Redesigning a nanobody against a Streptomyces acyl carrier protein

The target, an acyl carrier protein: MMHAFEERIAKVLSTDFEITPDAVDSDVTLALLKFDSLTLVELALVLEKEFGITVEEGELTDTMTIGDTAALVAAKGTAVR

The starting nanobody: QVQLQESGGGLVQPGGSLRLSCAASGLTSNIVETGWFRQAPGKEREFVAMIIPRNSYTDYADSVKGRFTISRDNGKNTVYLQMDSLKPEDTAVYYCAALIVRRVGPGRYRLDDSWGQGTQVTVSS

Modelled complex:
Amino acid sequence: MMHAFEERIAKVLSTDFEITPDAVDSDVTLALLKFDSLTLVELALVLEKEFGITVEEGELTDTMTIGDTAALVAAKGTAVR
Amino acid sequence: QVQLQESGGGLVQPGGSLRLSCAASGLTSNIVETGWFRQAPGKEREFVAMIIPRNSYTDYADSVKGRFTISRDNGKNTVYLQMDSLKPEDTAVYYCAALIVRRVGPGRYRLDDSWGQGTQVTVSS
């Protein structure tokens, strides 16, 4: 698996949310990492800034895994068909 | 479906150079990342370099920084790995891989990968 998006997301989680890299894996949900509605908004804003994308309301949810989050970020940067 | 074809491998002396190419065909507009990996005999496949086509962000394994350069050609859906100052420890089968994004619903996406068959690089006197 290519790792650029997941690796950059892991760095965001470590830097801005104090989540150790050991807790981060593609199959881990944001809920398991203790994200709630407030911290999901914070995460969306950081991702928008870090990746130069726009995250719409409701696109980022706590049921998404790290892998799902990476896919969303990649899709937003690519203009998905 | 995305298909990848590597080329440019071969035998080269230490200190020499090779340029690998990875030509992508099929639904190439959904490629979000292309990279190179390598596998030496008896070792695990390891990351070498990657590029994100949209913004040309690149990253490299520490063992190749300053010697290898990844680049892309927008017009031909081709990614290159320029390998300079080659060492015997660079001997491996080099694989091109592409990360593909697919929409599976409103706001829902899946990442899939596609791999080439590999090209042999041998660095020996």

The site spans the target's N-terminal stretch, from Met2 to Arg8, and its last helix, around Ala70 to Thr78. It is largely nonpolar, and all three of the nanobody's CDR loops touch it. Numbering runs sequentially along each chain rather than following an antibody scheme. Nothing here is measured: structures and binding effects alike are computed.

Each round alters the working design, meaning the best so far.

1. Does E33V+L111R strengthen the hold on the target? Prediction: no, binding gets weaker. Binder Glu33 in CDR1 starts against target Met2 and Ala4, and Leu111 in CDR3 against target Ala70 and Ala71. The variant has no reliable pose. A charged arginine may suit those alanines poorly, but either substitution could be responsible.

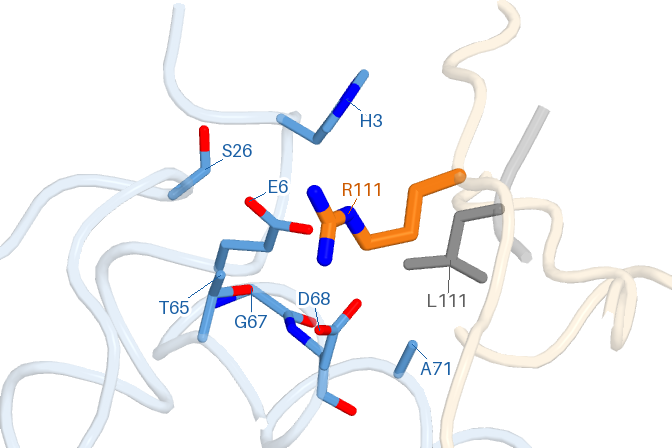
L111R near target Glu6, Asp68 and Ala71, with the old side chain gray, the new one orange and target residues blue. The close-ups each come from a single predicted structure, whose polar contacts are dashed; the description keeps to bonds found in a majority of the models.

2. With N30Y+A97L, is binding tightened or loosened? Prediction: loosened, by the look of it. Binder Asn30 in CDR1 has no steady contact, and Ala97 at the base of CDR3 only grazes target Met2. With both enlarged, no convincing pose emerges, so the cause is unclear.

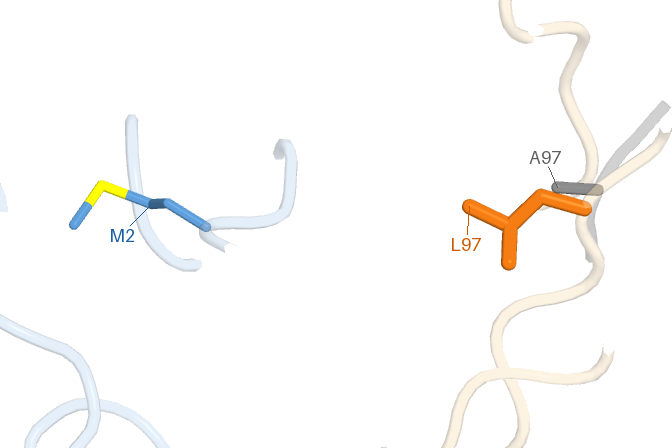
A97L beside target Met2.

3. Is E33T better, worse or the same? Prediction: worse. This substitution alone leaves the pose uncertain. Threonine, like the earlier valine, is short and branched, and may be unable to reach target Met2 and Ala4 as glutamate does.

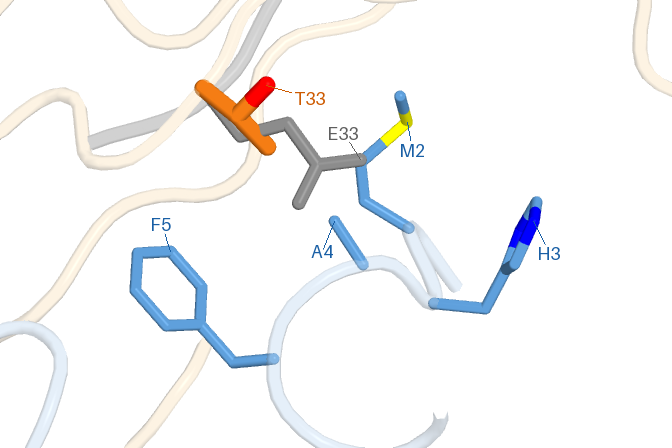
E33T laid onto the earlier design's pose, with target Met2, His3, Ala4 and Phe5.

4. Would ordering N55D+Y57W give me a better binder? Prediction: yes, a far better one. In CDR2, Asp55 forms a salt bridge with target Arg8, where asparagine had no steady partner. Trp57 keeps tyrosine's contact with Arg8 and also reaches target Ala4. An opposite charge and a broader ring both plausibly suit an arginine, though their contributions cannot be separated. The pair enters the working design.

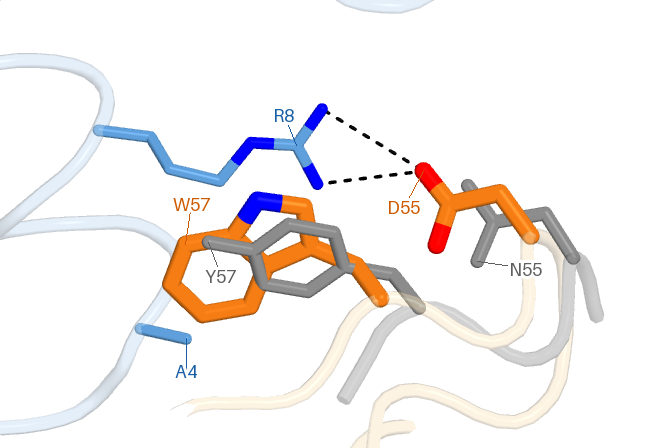
N55D and Y57W with target Ala4 and Arg8.

5. Is D59G a neutral change? Prediction: yes, about neutral. Binder Asp59 in CDR2 sits near target Glu7, a like charge. Glycine removes that pairing and adds no contact, suggesting the repulsion costs little. Asp59 stays.

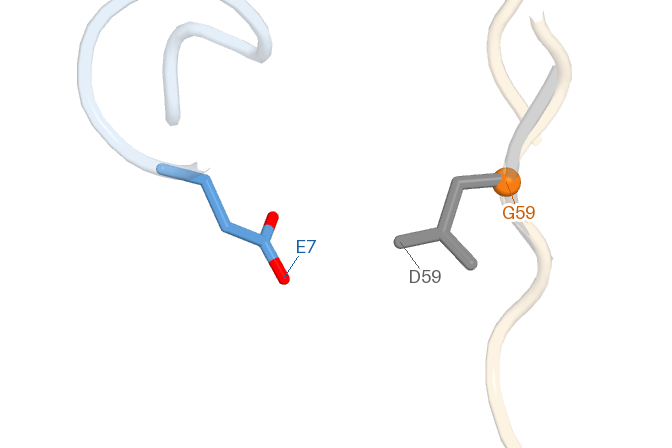
D59G near target Glu7.

6. True or false: with V32M+W57Y, the nanobody binds less well than the working design. Prediction: true, far less well. In CDR1, Val32 rests on target Phe5 and Ala74, whereas methionine touches Ala74 and Thr78 and loses Phe5. Binder Tyr57 holds neither of tryptophan's contacts, target Ala4 and Arg8. Either loss could matter.

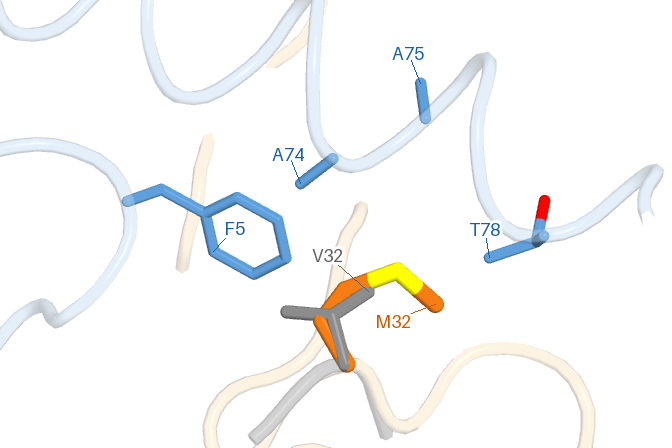
V32M among target Phe5, Ala74, Ala75 and Thr78.

7. Does R54N+L99N strengthen binding? Prediction: no, it weakens. In CDR2, Arg54 lies against target Gly77 and hydrogen-bonds to the target's Gly52 backbone; asparagine bonds to the Gly77 backbone and Thr78 instead. In CDR3, Asn99 gains contacts with target Met1, Met2 and His3, while binder Trp57 loses target Ala4. The new hydrogen bonds may not repay the cost of taking polar groups out of water.

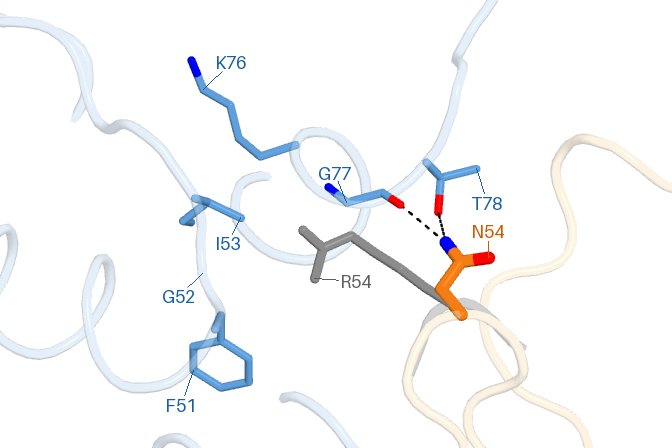
R54N near target Gly52, Gly77 and Thr78.

8. Does V101L+R110K tighten or loosen binding? Prediction: it appears to loosen it. In CDR3, leucine at 101 keeps target Ala75 but trades Val80 for Ala71, and binder Tyr109 also loses Val80. Lys110 forms a salt bridge with target Asp68, which arginine only brushed. The disturbed nonpolar packing may outweigh that bridge.

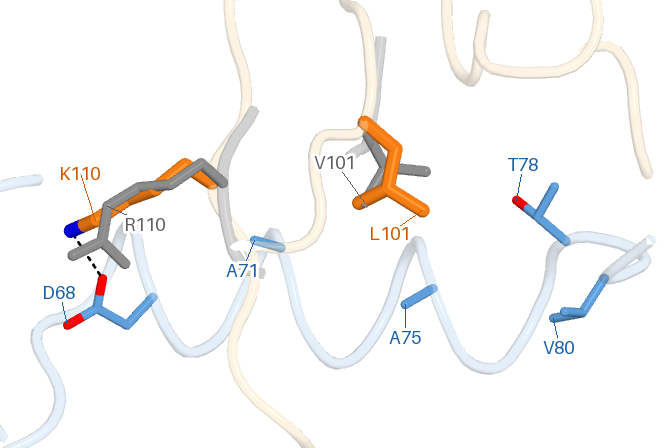
V101L and R110K with target Asp68, Ala71, Ala75 and Val80.

9. How does R54F compare with the working design? Prediction: better. Phenylalanine gives up arginine's backbone hydrogen bond, keeps target Gly77 and adds target Phe5. Binder Ala97 also picks up target Met1, while Tyr109 loses Val80. The gain belongs to this one substitution, probably because an aromatic ring suits the nonpolar surface around Phe5. It is carried forward.

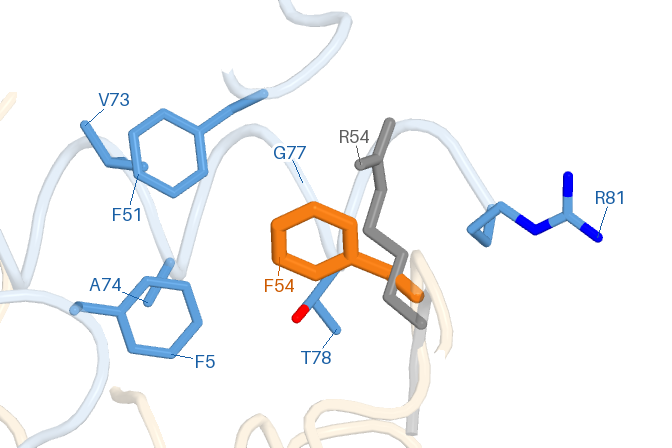
R54F near target Phe5, Phe51 and Gly77.

10. Would E33M+G107P be a better binder to order? Prediction: no, a worse one. Binder Glu33 now hydrogen-bonds to the backbone of target Ala4. Methionine touches target Met1, Ala4 and Phe5, but cannot make that bond. In CDR3, proline loses glycine's faint contact with target Leu72. The missing hydrogen bond or a stiffer loop could explain the decline.

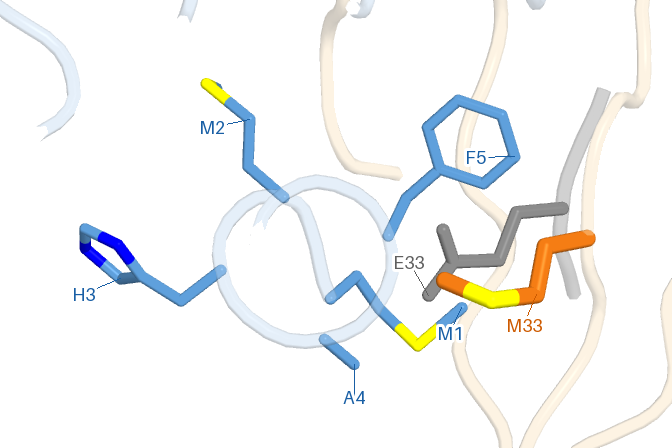
E33M beside target Met1, Ala4 and Phe5.

11. Is R110I neutral for binding? Prediction: yes, roughly. Arginine and isoleucine both merely graze target Ala71, so this binder position seems peripheral. The working design is unchanged.

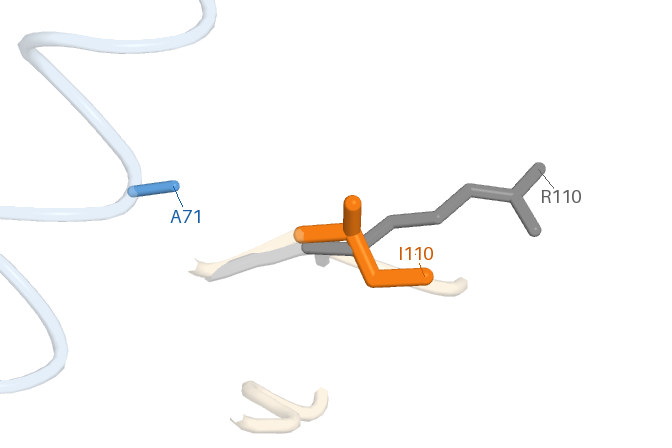
R110I beside target Ala71.

12. True or false: G35Y+R110F falls short of the working design. Prediction: true, by a wide margin. Tyr35 in CDR1 adds a hydrogen bond to the target's Ala4 backbone, while Phe110 loses even the light touch on target Ala71. Binder Phe37, Trp57 and Ala97 lose their contacts with target Met2, Ala4 and Met1, respectively. A ring in place of glycine may crowd this area, though it is not tested alone.

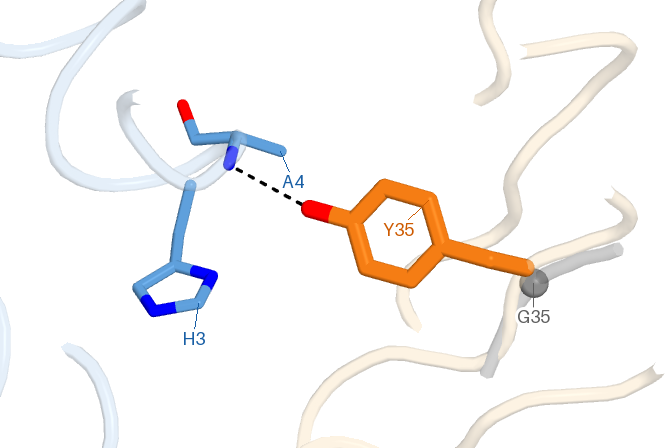
G35Y near target His3 and Ala4.

13. Does N30S+I52T strengthen the hold? Prediction: no, binding stays roughly where it is. Binder Ser30 just reaches target Val80. In CDR2, Ile52 sits against target Ala4 and Phe5, whereas threonine only skims Phe5 and Arg8. New contacts elsewhere, including binder Phe54 with target Phe51, may compensate. Neither substitution is kept.

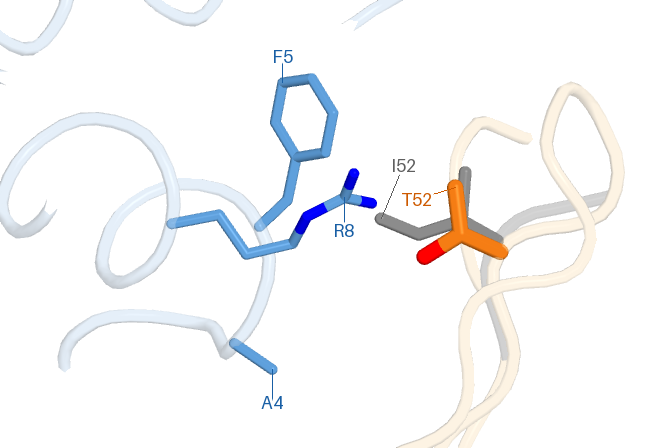
I52T with target Ala4, Phe5 and Arg8.

14. With L99I, is binding tightened or loosened? Prediction: seemingly neither. Both side chains lie against target Met1 and His3, as befits two nonpolar residues of equal size. The binder keeps Leu99.

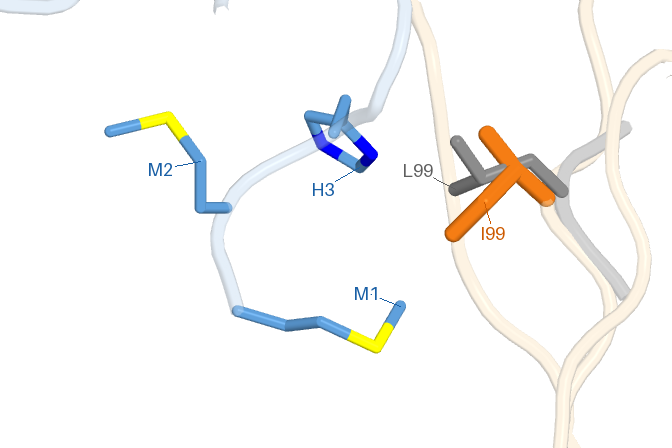
L99I beside target Met1, Met2 and His3.

15. Is D59Y better, worse or the same? Prediction: much worse. Tyrosine removes the like charge near target Glu7 but finds no steady partner. Binder Phe54 loses target Phe5, and Val32 loses target Thr78, despite some gains elsewhere. Since glycine removes the same charge harmlessly, the ring's bulk is the likelier problem.

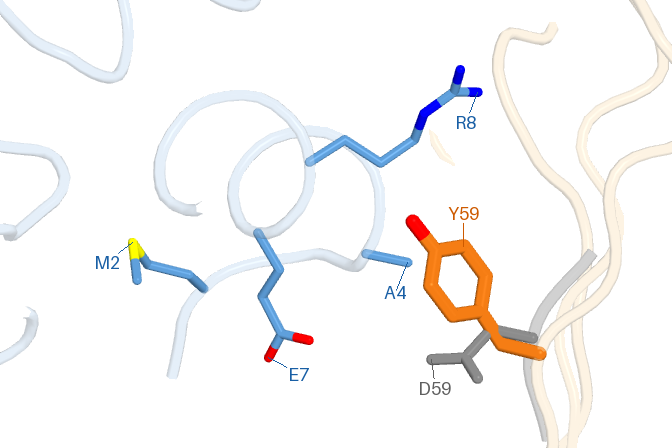
D59Y near target Ala4, Glu7 and Arg8.

16. Would ordering R110K improve on what I have? Prediction: no, it gives an equivalent binder. Lysine again forms the salt bridge with target Asp68, while binder Ala97 and Leu99 lose target Met1. Arg110 stays. This points to V101L as the liability in round 8, although the working design has changed since then.

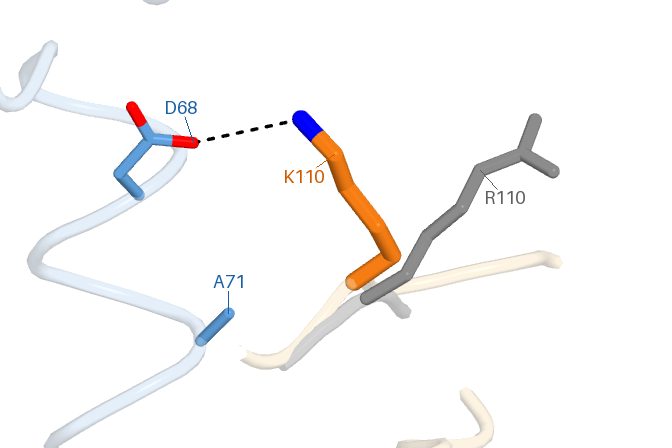
R110K with target Asp68 and Ala71.

17. Is D55Q+W57Y a neutral change? Prediction: no, it is beneficial. Binder Gln55 replaces the salt bridge with a hydrogen bond to target Arg8, and also lies against target Phe51 and bonds to its backbone. Tyr57 keeps Arg8 but gives up target Ala4, and binder Glu33 gains a bond to the target's Phe5 backbone. Glutamine's longer reach may help by linking two parts of the target. Both substitutions are adopted. Tyrosine at 57 is evidently workable, which casts suspicion on V32M in round 6.

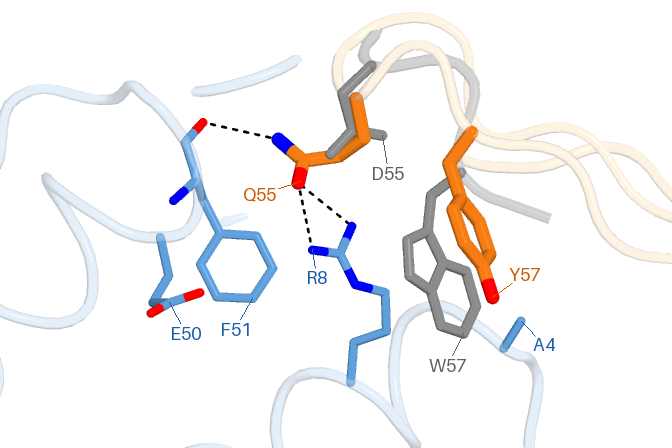
D55Q and W57Y with target Ala4, Arg8 and Phe51.

18. True or false: with M50W+A97I, binding drops below that of the working design. Prediction: true, far below. In CDR2, Trp50 adds target His3 to methionine's contact with Ala4. Binder Ile97 presses on target Met1 and His3, where alanine only brushed His3. Binder Leu111, however, loses target Phe5. The two larger side chains may push the target's N-terminal stretch out of place.

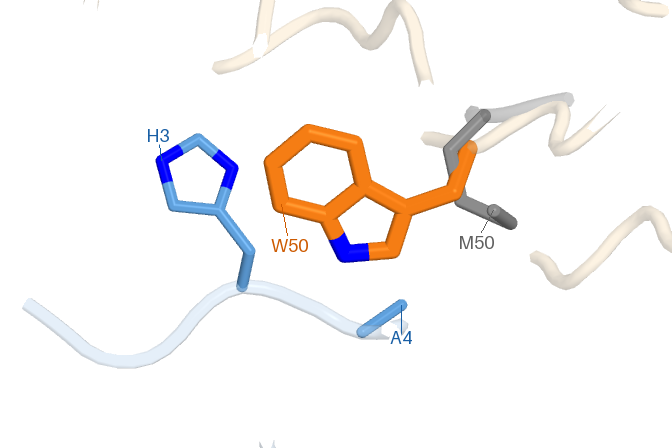
M50W beside target His3 and Ala4.

The best design overall comes from round 17. It differs from the start only by R54F+N55Q, has a confidently modelled interface and is predicted to bind far better.

Its sequence: QVQLQESGGGLVQPGGSLRLSCAASGLTSNIVETGWFRQAPGKEREFVAMIIPFQSYTDYADSVKGRFTISRDNGKNTVYLQMDSLKPEDTAVYYCAALIVRRVGPGRYRLDDSWGQGTQVTVSS

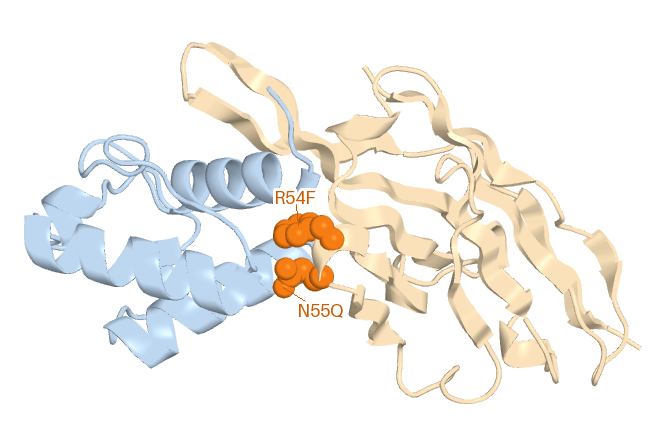
The final complex, with the target pale blue, the binder pale orange and side chains that differ from the start as orange spheres.

So what does this target want? The predictions favor nonpolar cover for target Phe5, supplied by binder Val32, Ile52, Phe54, Leu99 and Leu111, with the aromatic ring at 54 the clearest single gain. Along the target's last helix, they favor keeping binder Val101, Tyr109 and Leu111 against the alanine-rich face.

The favored polar contacts are few. Binder Glu33 bonds to the backbone of target Ala4 and Phe5, and every variant replacing it fares worse. Target Arg8 is best met by a hydrogen-bonding side chain at binder position 55, ideally a glutamine that also reaches target Phe51, with an aromatic ring at 57 alongside.

The predictions argue against short, branched residues at binder position 33 and a bulky ring at 59. Enlarging 32, 35, 50, 97 or 101 also looks risky, though that evidence comes from paired substitutions. Removing the charge at 59 or adding a salt bridge from 110 brings no predicted gain.